How does a binder grip a surface where glycines offer little but backbone, and greasy side chains lie next to charged ones? That is the problem posed by this site on the enzyme Nudix (nucleoside diphosphate linked moiety X)-type motif 5. Every structure and outcome here is a computed view of the interface, not something measured in a laboratory.

Target sequence: NSAADGVGIIALLKRTLHKDCVVLVKQFRPPMGCHTLEFPAGLIDDNESAETAALRELKEETGYKGEVVGVTPVTCLDPGLSNCTTNIVMVNINGDDIENINPTQQLGKISDMNNAAVMYQSIIVLSLCL

The starting binder is a nanobody: QVQLQESGGGLVQTGGSLRLSCKASGRTSFISLMAWSRQAPGKQREFVASISTGGGSTYYSGSVKGRFTVSRDNAKETVYLQMNDLKPEDSAVYYCAAEVPLSAAGLPLYASYWGRGTQVTVSS

Computed backbone of the complex, before any changes:
């Protein structure tokens, strides 16, 4: 098994008559006390491939259904902070697919809290035209 | 994945003290930092305090510095928030969060996990 501990996702949103866009998320980061713009990312579950983890995390965080087009070799360039290893997974999103017209986030790890009046993770999908 | 469970909230009088706990379970070995945030009704959430797992470095918001202390018990995978000299403005739902760095290839990548929160109410 050459899969890493986690994934980062570079996702391109492709729509008819639109330029391709990179999908980012805006998240509150407690150590900084502010929101940051980040690529979607998460840990790989037991017995889960990097590809499956990337598509799951993308769907949970952004609501988009995507298709993997590439996976990088395992890398760890975070000296002194973590022994965690990461695959970068490249994903295409068919923005014309009915599932992707009105994407709905599936923040299941915090969804019970999302049904209350108090939420700590808000994700804003941003498109950067290429 | 990482699960977080807060406890220790409740009703306390102005000037009183309360200690919150947050227990982490699951894949906790990847956590680099744990933090407390809070949200009062009708307000935006705000950072309260954080503690790193590597060096134990702590950081506090200005509104709680000198009154609150964050600490960690590595053996129990638990972070505490000791809240002293409580004021009505401290009333909120307090949330525990954990950050997992996934950075690779020069990209800053993180995963965040949140607990369900615990209510703190400070009466006058």
């Amino acid at each position: 098994n050459s899969a890493a501990d986690g994934v980062g996702i570079i996702a391109l949103l492709k729509r008819t008559l639109h330029k391709d866009c990179v999908v980012l998320v805006k998240q509150f980061r407690p150590p900084m006390g502010c929101h940051t713009l980040e690529f979607p990312a998460g840990l790989i579950d037991d017995n889960e491939s990097a590809e499956t983890a990337a598509l799951r995390e993308l769907k949970e965080e952004t609501g988009y259904k995507g298709e993997v087009v590439g996976v990088t070799p395992v890398t760890c360039l975070d000296p002194g902070l973590s022994n965690c290893t990461t695959n970068i997974v490249m994903v295409n999103i068919n923005g014309d697919d009915i599932e992707n017209i009105n994407p709905t986030q599936q923040l299941g790890k915090i969804s019970d809290m999302n049904n209350a009046a108090v939420m700590y993770q808000s994700i804003i999908v941003l498109s950067l035209c290429l | 994945q990482v699960q977080l469970q807060e406890s220790g909230g409740g009703l306390v009088q102005t000037g009183g003290s309360l200690r919150l706990s947050c227990k982490a379970s699951g894949r906790t070995s990847f956590i680099s930092l744990m933090a407390w945030s809070r949200q009062a009704p009708g307000k935006q959430r705000e950072f309260v305090a954080s503690i790193s797992t590597g060096g134990g470095s702590t950081y506090y918001s200005g509104s709680v510095k000198g009154r609150f202390t964050v600490s960690r018990d590595n053996a129990k995978e638990t972070v505490y928030l000791q809240m002293n000299d409580l004021k009505p403005e401290d009333s909120a739902v307090y949330y525990c969060a954990a950050e997992v760095p996934l950075s690779a290839a020069g990209l800053p990548l993180y995963a965040s996990y949140w607990g369900r929160g615990t209510q703190v109410t400070v009466s006058s």

Numbering runs sequentially along each chain, not by an antibody scheme. Each mutant is made from the running best and compared with it, beginning with the starting design.

Q: Binder Y113, in the CDR3 loop, rests against target L43. What does Y113D do?

A: Predicted affinity is lower, and the running best is unchanged. The mutant has no reliable modelled pose, but a small, charged side chain is probably a poor partner for leucine.

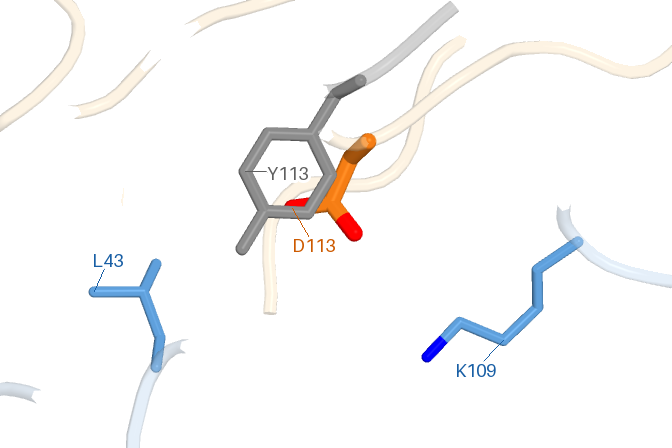
Y113D near target L43 and K109, with the old side chain gray, the new one orange and target residues blue. In every panel, a dashed line is a polar contact in that particular model; some don't hold up in repeat predictions, and the text doesn't count them.

Q: Binder L109, in CDR3, lies on target G8 and F39. How does L109F fare?

A: It is computed to be favorable and becomes the running best. The ring keeps those contacts and adds target A41 and I88, while binder A104 also meets I88. Glycine leaves room on the strand, which the larger side chain probably fills better.

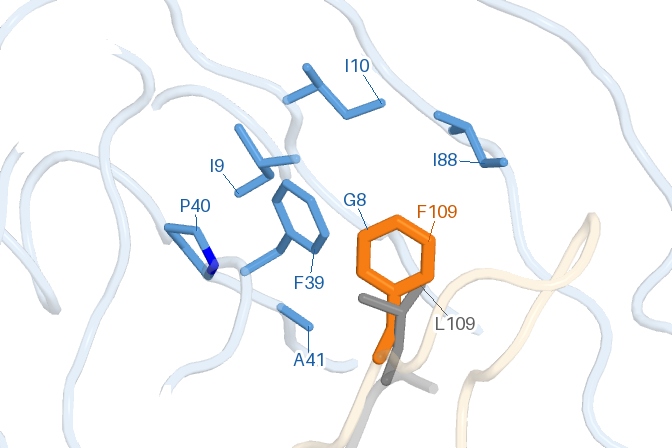
L109F among target G8, F39, A41 and I88.

Q: Binder F109 covers target G8, F39, A41 and I88, while S112, also in CDR3, grazes target Q27. What follows from F109L with S112D?

A: The pair gives a predicted loss and is dropped. Both L109 and binder A104 lose target I88. D112 forms a salt bridge with target R29 but sits near the like charge of E38. Undoing the earlier gain could explain the result, so the aspartate's own effect is unclear.

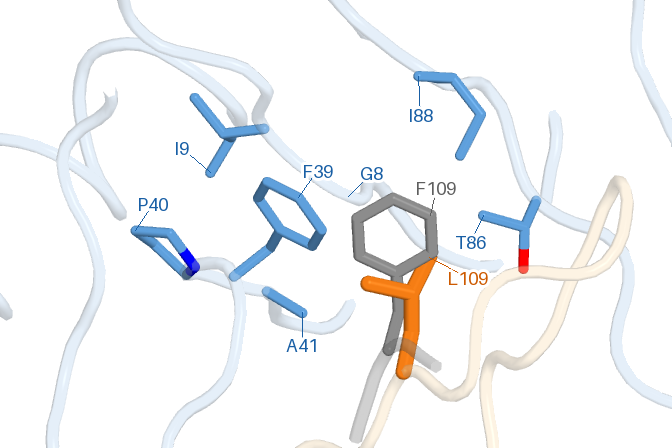
F109L beside target G8, F39, A41 and I88.

Q: In CDR3, binder L102 touches target G6, G42 and C84, and its backbone hydrogen-bonds to T86. Binder Y113 lies on target L43 and hydrogen-bonds to its backbone. What about L102F with Y113F?

A: Predicted affinity is far lower, so neither is kept. No dependable pose emerges. Crowding at 102 or removal of the tyrosine hydroxyl could be responsible, and this mutant cannot separate them.

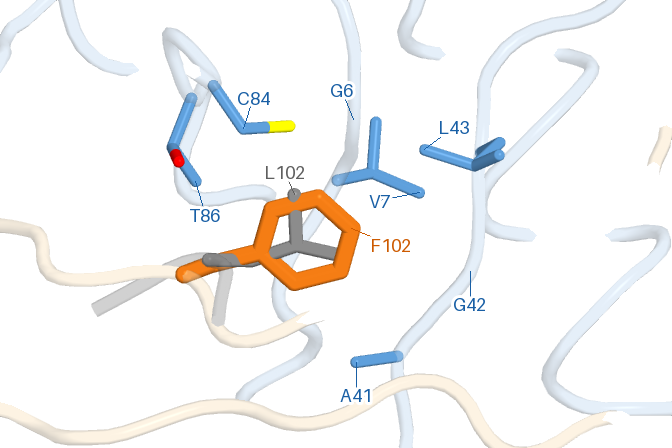
L102F near target G6, G42, C84 and T86.

Q: Binder F30, in CDR1, contacts target D5, L43 and C84, and A105, in CDR3, just brushes target I88. What do F30L and A105L do together?

A: Predicted affinity is about the same, and the running best stays. L30 keeps the ring's partners, L105 settles against target I88, and binder R27 pairs with target D5. Binder V100 and L102 lose target L43 and C84, respectively, so gains and losses may cancel.

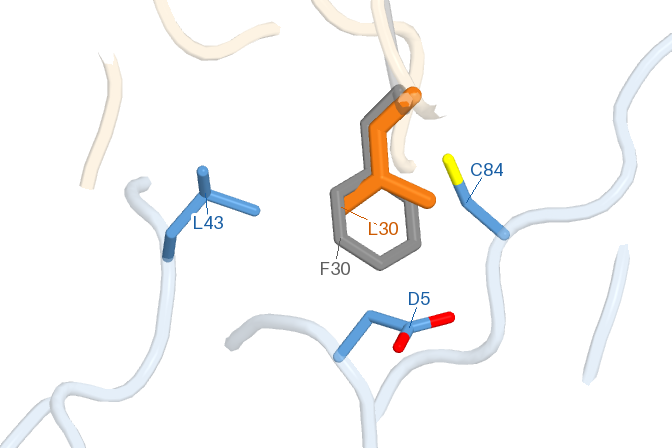
F30L beside target D5, L43 and C84.

Q: Binder F109 sits against target G8, F39, A41 and I88. What happens with F109M?

A: The prediction shows little change, and F109 is retained. Methionine gives up target A41 but still reaches I88, while binder L107 and P108 gain contact with target F39. Nonpolar reach may matter more here than aromatic character.

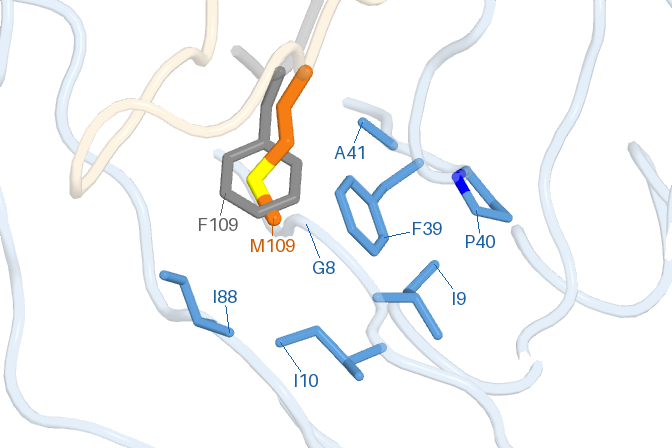
F109M among target G8, F39, A41 and I88.

Q: In CDR3, binder V100 touches target L43, and Y110 leans on target R29. How do V100A and Y110G fare?

A: They bring a large predicted loss and are discarded. The model cannot place this mutant with confidence. Both replacements remove packing surface, and glycine may also loosen the loop, but their shares are unknown.

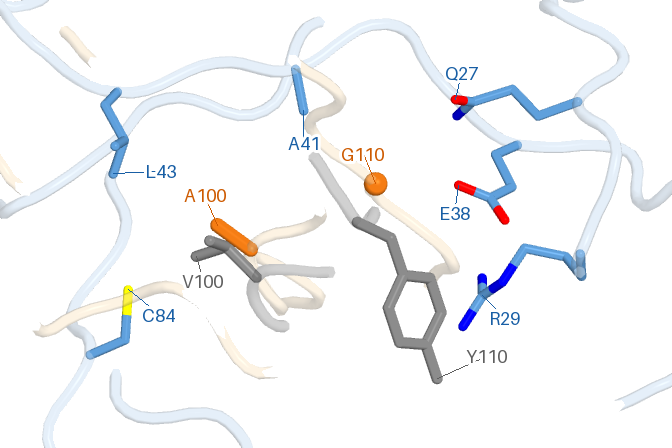
Y110G and V100A near target R29, E38 and L43.

Q: Binder F30 contacts target D5, L43 and C84, while P101, in CDR3, rests on target S82. What comes of F30V with P101N?

A: Predicted affinity is higher, and both enter the running best. V30 keeps the same partners, and the backbone of N101 hydrogen-bonds to target S82. Binder R27 also gains a salt bridge with target D5, though V100 loses target L43. Replacing proline frees a backbone NH and may let the loop adjust, but neither replacement can be credited alone.

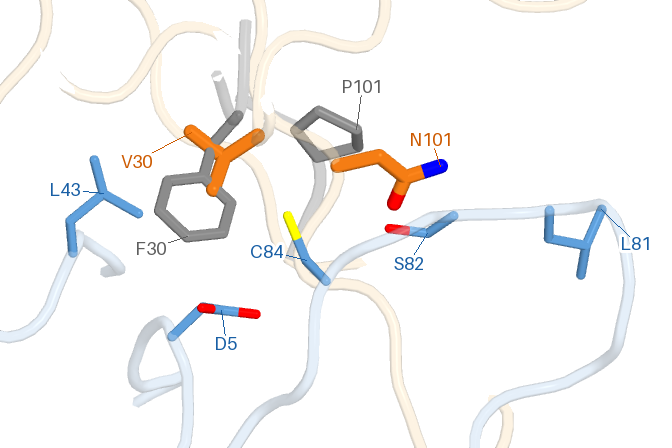
F30V and P101N near target D5, L43, S82 and C84.

Q: Binder A104, in CDR3, touches target T86, and F109 spans target G8, F39, A41 and I88. What is the effect of A104V with F109T?

A: The combination is computed to be strongly unfavorable and is set aside. V104 adds target T75 and I88, and binder L107 gains contacts too, but T109 falls short of I88. A short, polar side chain probably fills this hollow poorly, although the valine may also contribute.

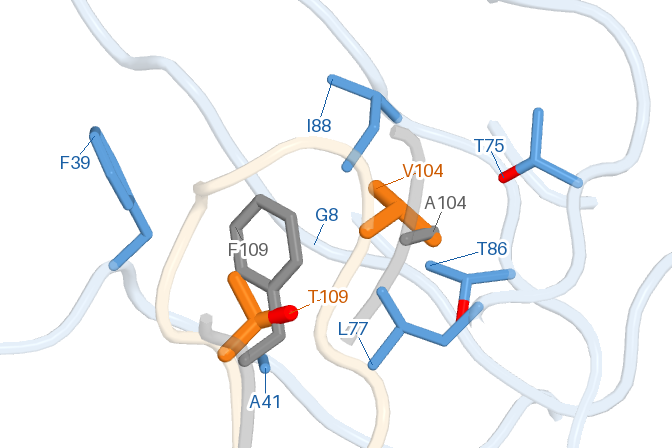
F109T and A104V near target G8, F39, T75, T86 and I88.

Q: Binder L33, in CDR1, lies against target P31. E99, in CDR3, also touches P31 and forms a salt bridge with target R29. What about L33S with E99D?

A: A predicted loss results, leaving the running best in place. D99 preserves the salt bridge and the proline contact, whereas S33 hardly reaches P31. Lost nonpolar cover is a plausible cause, though the shorter acid is not tested alone.

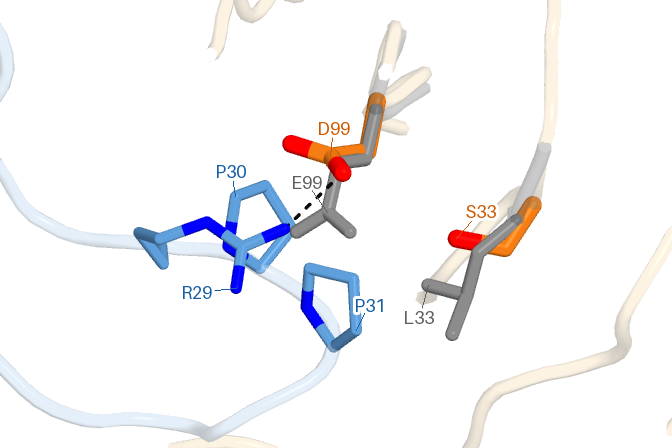
E99D and L33S beside target R29, P30 and P31.

Q: Binder A111, in CDR3, only skims target A41 and G42. What does A111I do?

A: This is a predicted gain, and it is carried forward. Isoleucine fits against target A41, G42 and L43, probably filling space that alanine leaves empty. Binder Y110 and S112 gain contacts with target E38 and P30, respectively, although the salt bridge from binder R27 to target D5 disappears.

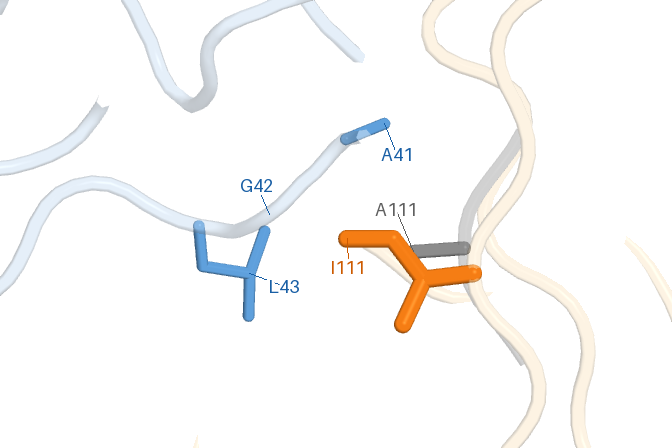
A111I against target A41, G42 and L43.

Q: Binder E99 pairs with target R29 and touches P31. How does E99F fare?

A: It is computed to be unfavorable, so glutamate stays. The ring lies along target R29, P30 and P31, and binder S112 hydrogen-bonds to R29. These contacts apparently do not make up for the lost salt bridge.

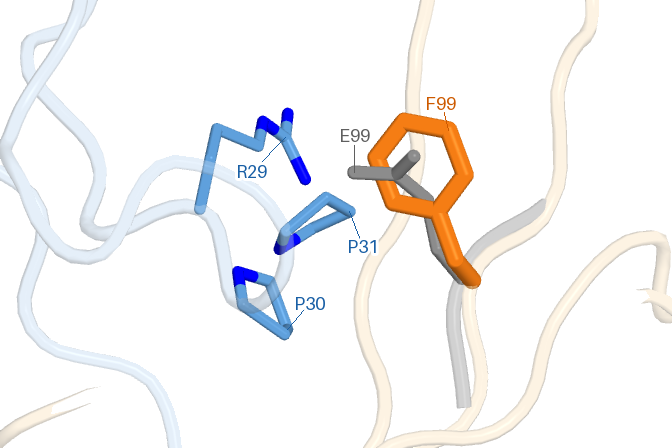
E99F beside target R29, P30 and P31.

Q: Binder R27, in CDR1, hydrogen-bonds to the backbone of target D5 and I44 and lies across L43. What follows from R27G?

A: Predicted affinity is lower, and arginine is kept. Glycine makes no lasting contact with the target. The likely cost is the long side chain that both covers leucine and donates hydrogen bonds to backbone oxygens.

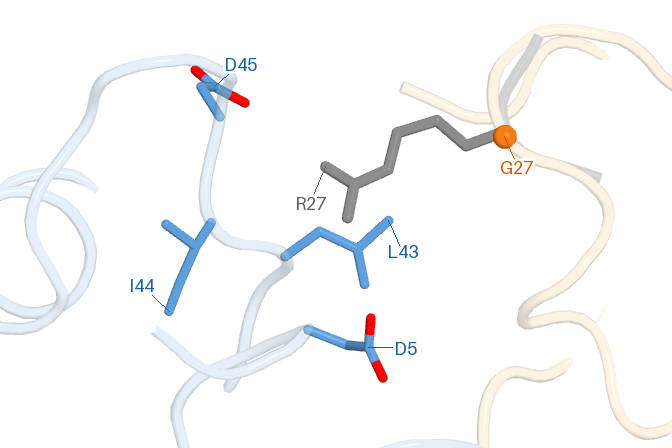
R27G near target D5, L43, I44 and D45.

Q: Binder I111 contacts target A41, G42 and L43. What happens with I111Y?

A: The replacement gives a predicted loss and is not adopted. Tyrosine keeps target A41 and G42 but misses L43, as alanine does. Shape seems to count for more than bulk here.

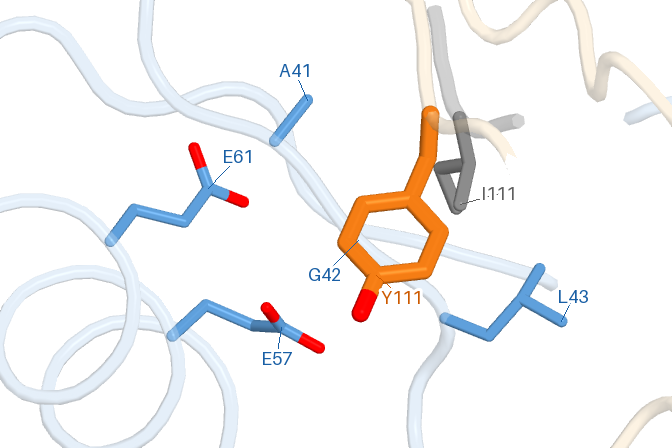
I111Y near target A41, G42, L43, E57 and E61.

Q: Binder L107, in CDR3, lightly touches target I10, F39 and I88, while F109 covers target G8, F39, A41 and I88. What do L107P and F109L do?

A: Predicted affinity is much lower, and both are dropped. L109 retains only target G8 and F39, P107 merely grazes I88, and binder A104 loses target T75 and T86. Proline may distort the loop, compounding the shorter reach of leucine at 109.

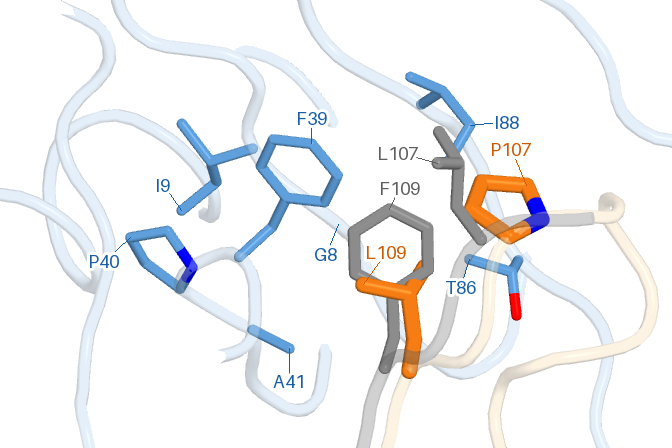
F109L and L107P near target G8, F39, A41, T86 and I88.

Q: Binder L102 touches target G6 and C84, with a backbone hydrogen bond to T86. What is the effect of L102W?

A: It is computed to be strongly unfavorable, so leucine remains. Tryptophan contacts target G6, A41 and T86 and has a hydrogen bond to T86, but loses C84. Binder R27, V30 and A104 each lose a contact too. The bulky ring probably displaces its neighbors, which would also fit the result for the mutant carrying L102F.

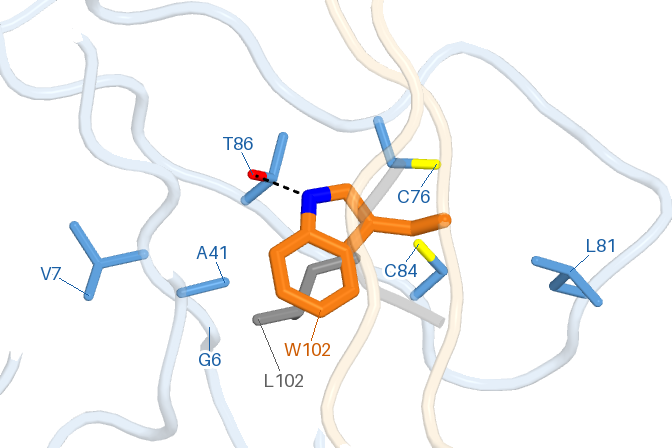
L102W near target G6, A41, C84 and T86.

The overall best carries F30V, P101N, L109F and A111I. Its predicted affinity is far higher than that of the starting design, and its interface is modelled with confidence.

Final sequence: QVQLQESGGGLVQTGGSLRLSCKASGRTSVISLMAWSRQAPGKQREFVASISTGGGSTYYSGSVKGRFTVSRDNAKETVYLQMNDLKPEDSAVYYCAAEVNLSAAGLPFYISYWGRGTQVTVSS

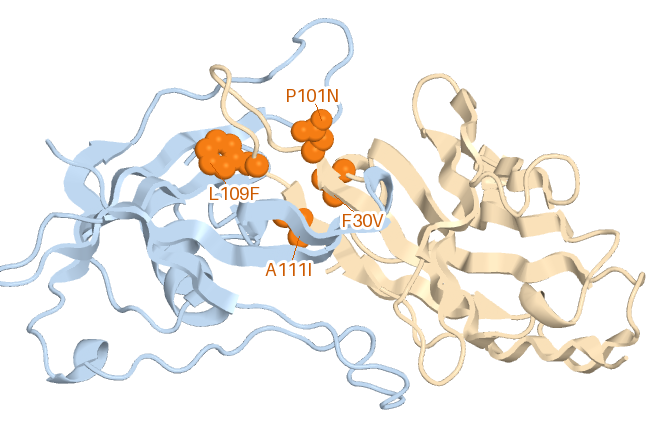
The final complex, with the target pale blue, the binder pale orange and side chains that differ from the start as orange spheres.

For this target, the predictions favor nonpolar CDR3 side chains sized to the spaces over its strands. Binder position 109 needs enough reach to span target G8, F39 and I88, which phenylalanine or methionine provides. Isoleucine at binder 111 suits target A41, G42 and L43, and leucine at binder 102 suits target G6 and C84.

Around that core, the predictions favor an acid at binder 99 facing target R29, and arginine at binder 27 bonding to the target backbone. V30 with N101 is supported as a pair. Binder L33, Y110 and Y113 look worth keeping, though the first two are changed only alongside other replacements. The choices to avoid are large rings at binder 102 and 111, short side chains at 109, aspartate at 113, and trading the polar anchors at 27 and 99 for glycine and phenylalanine.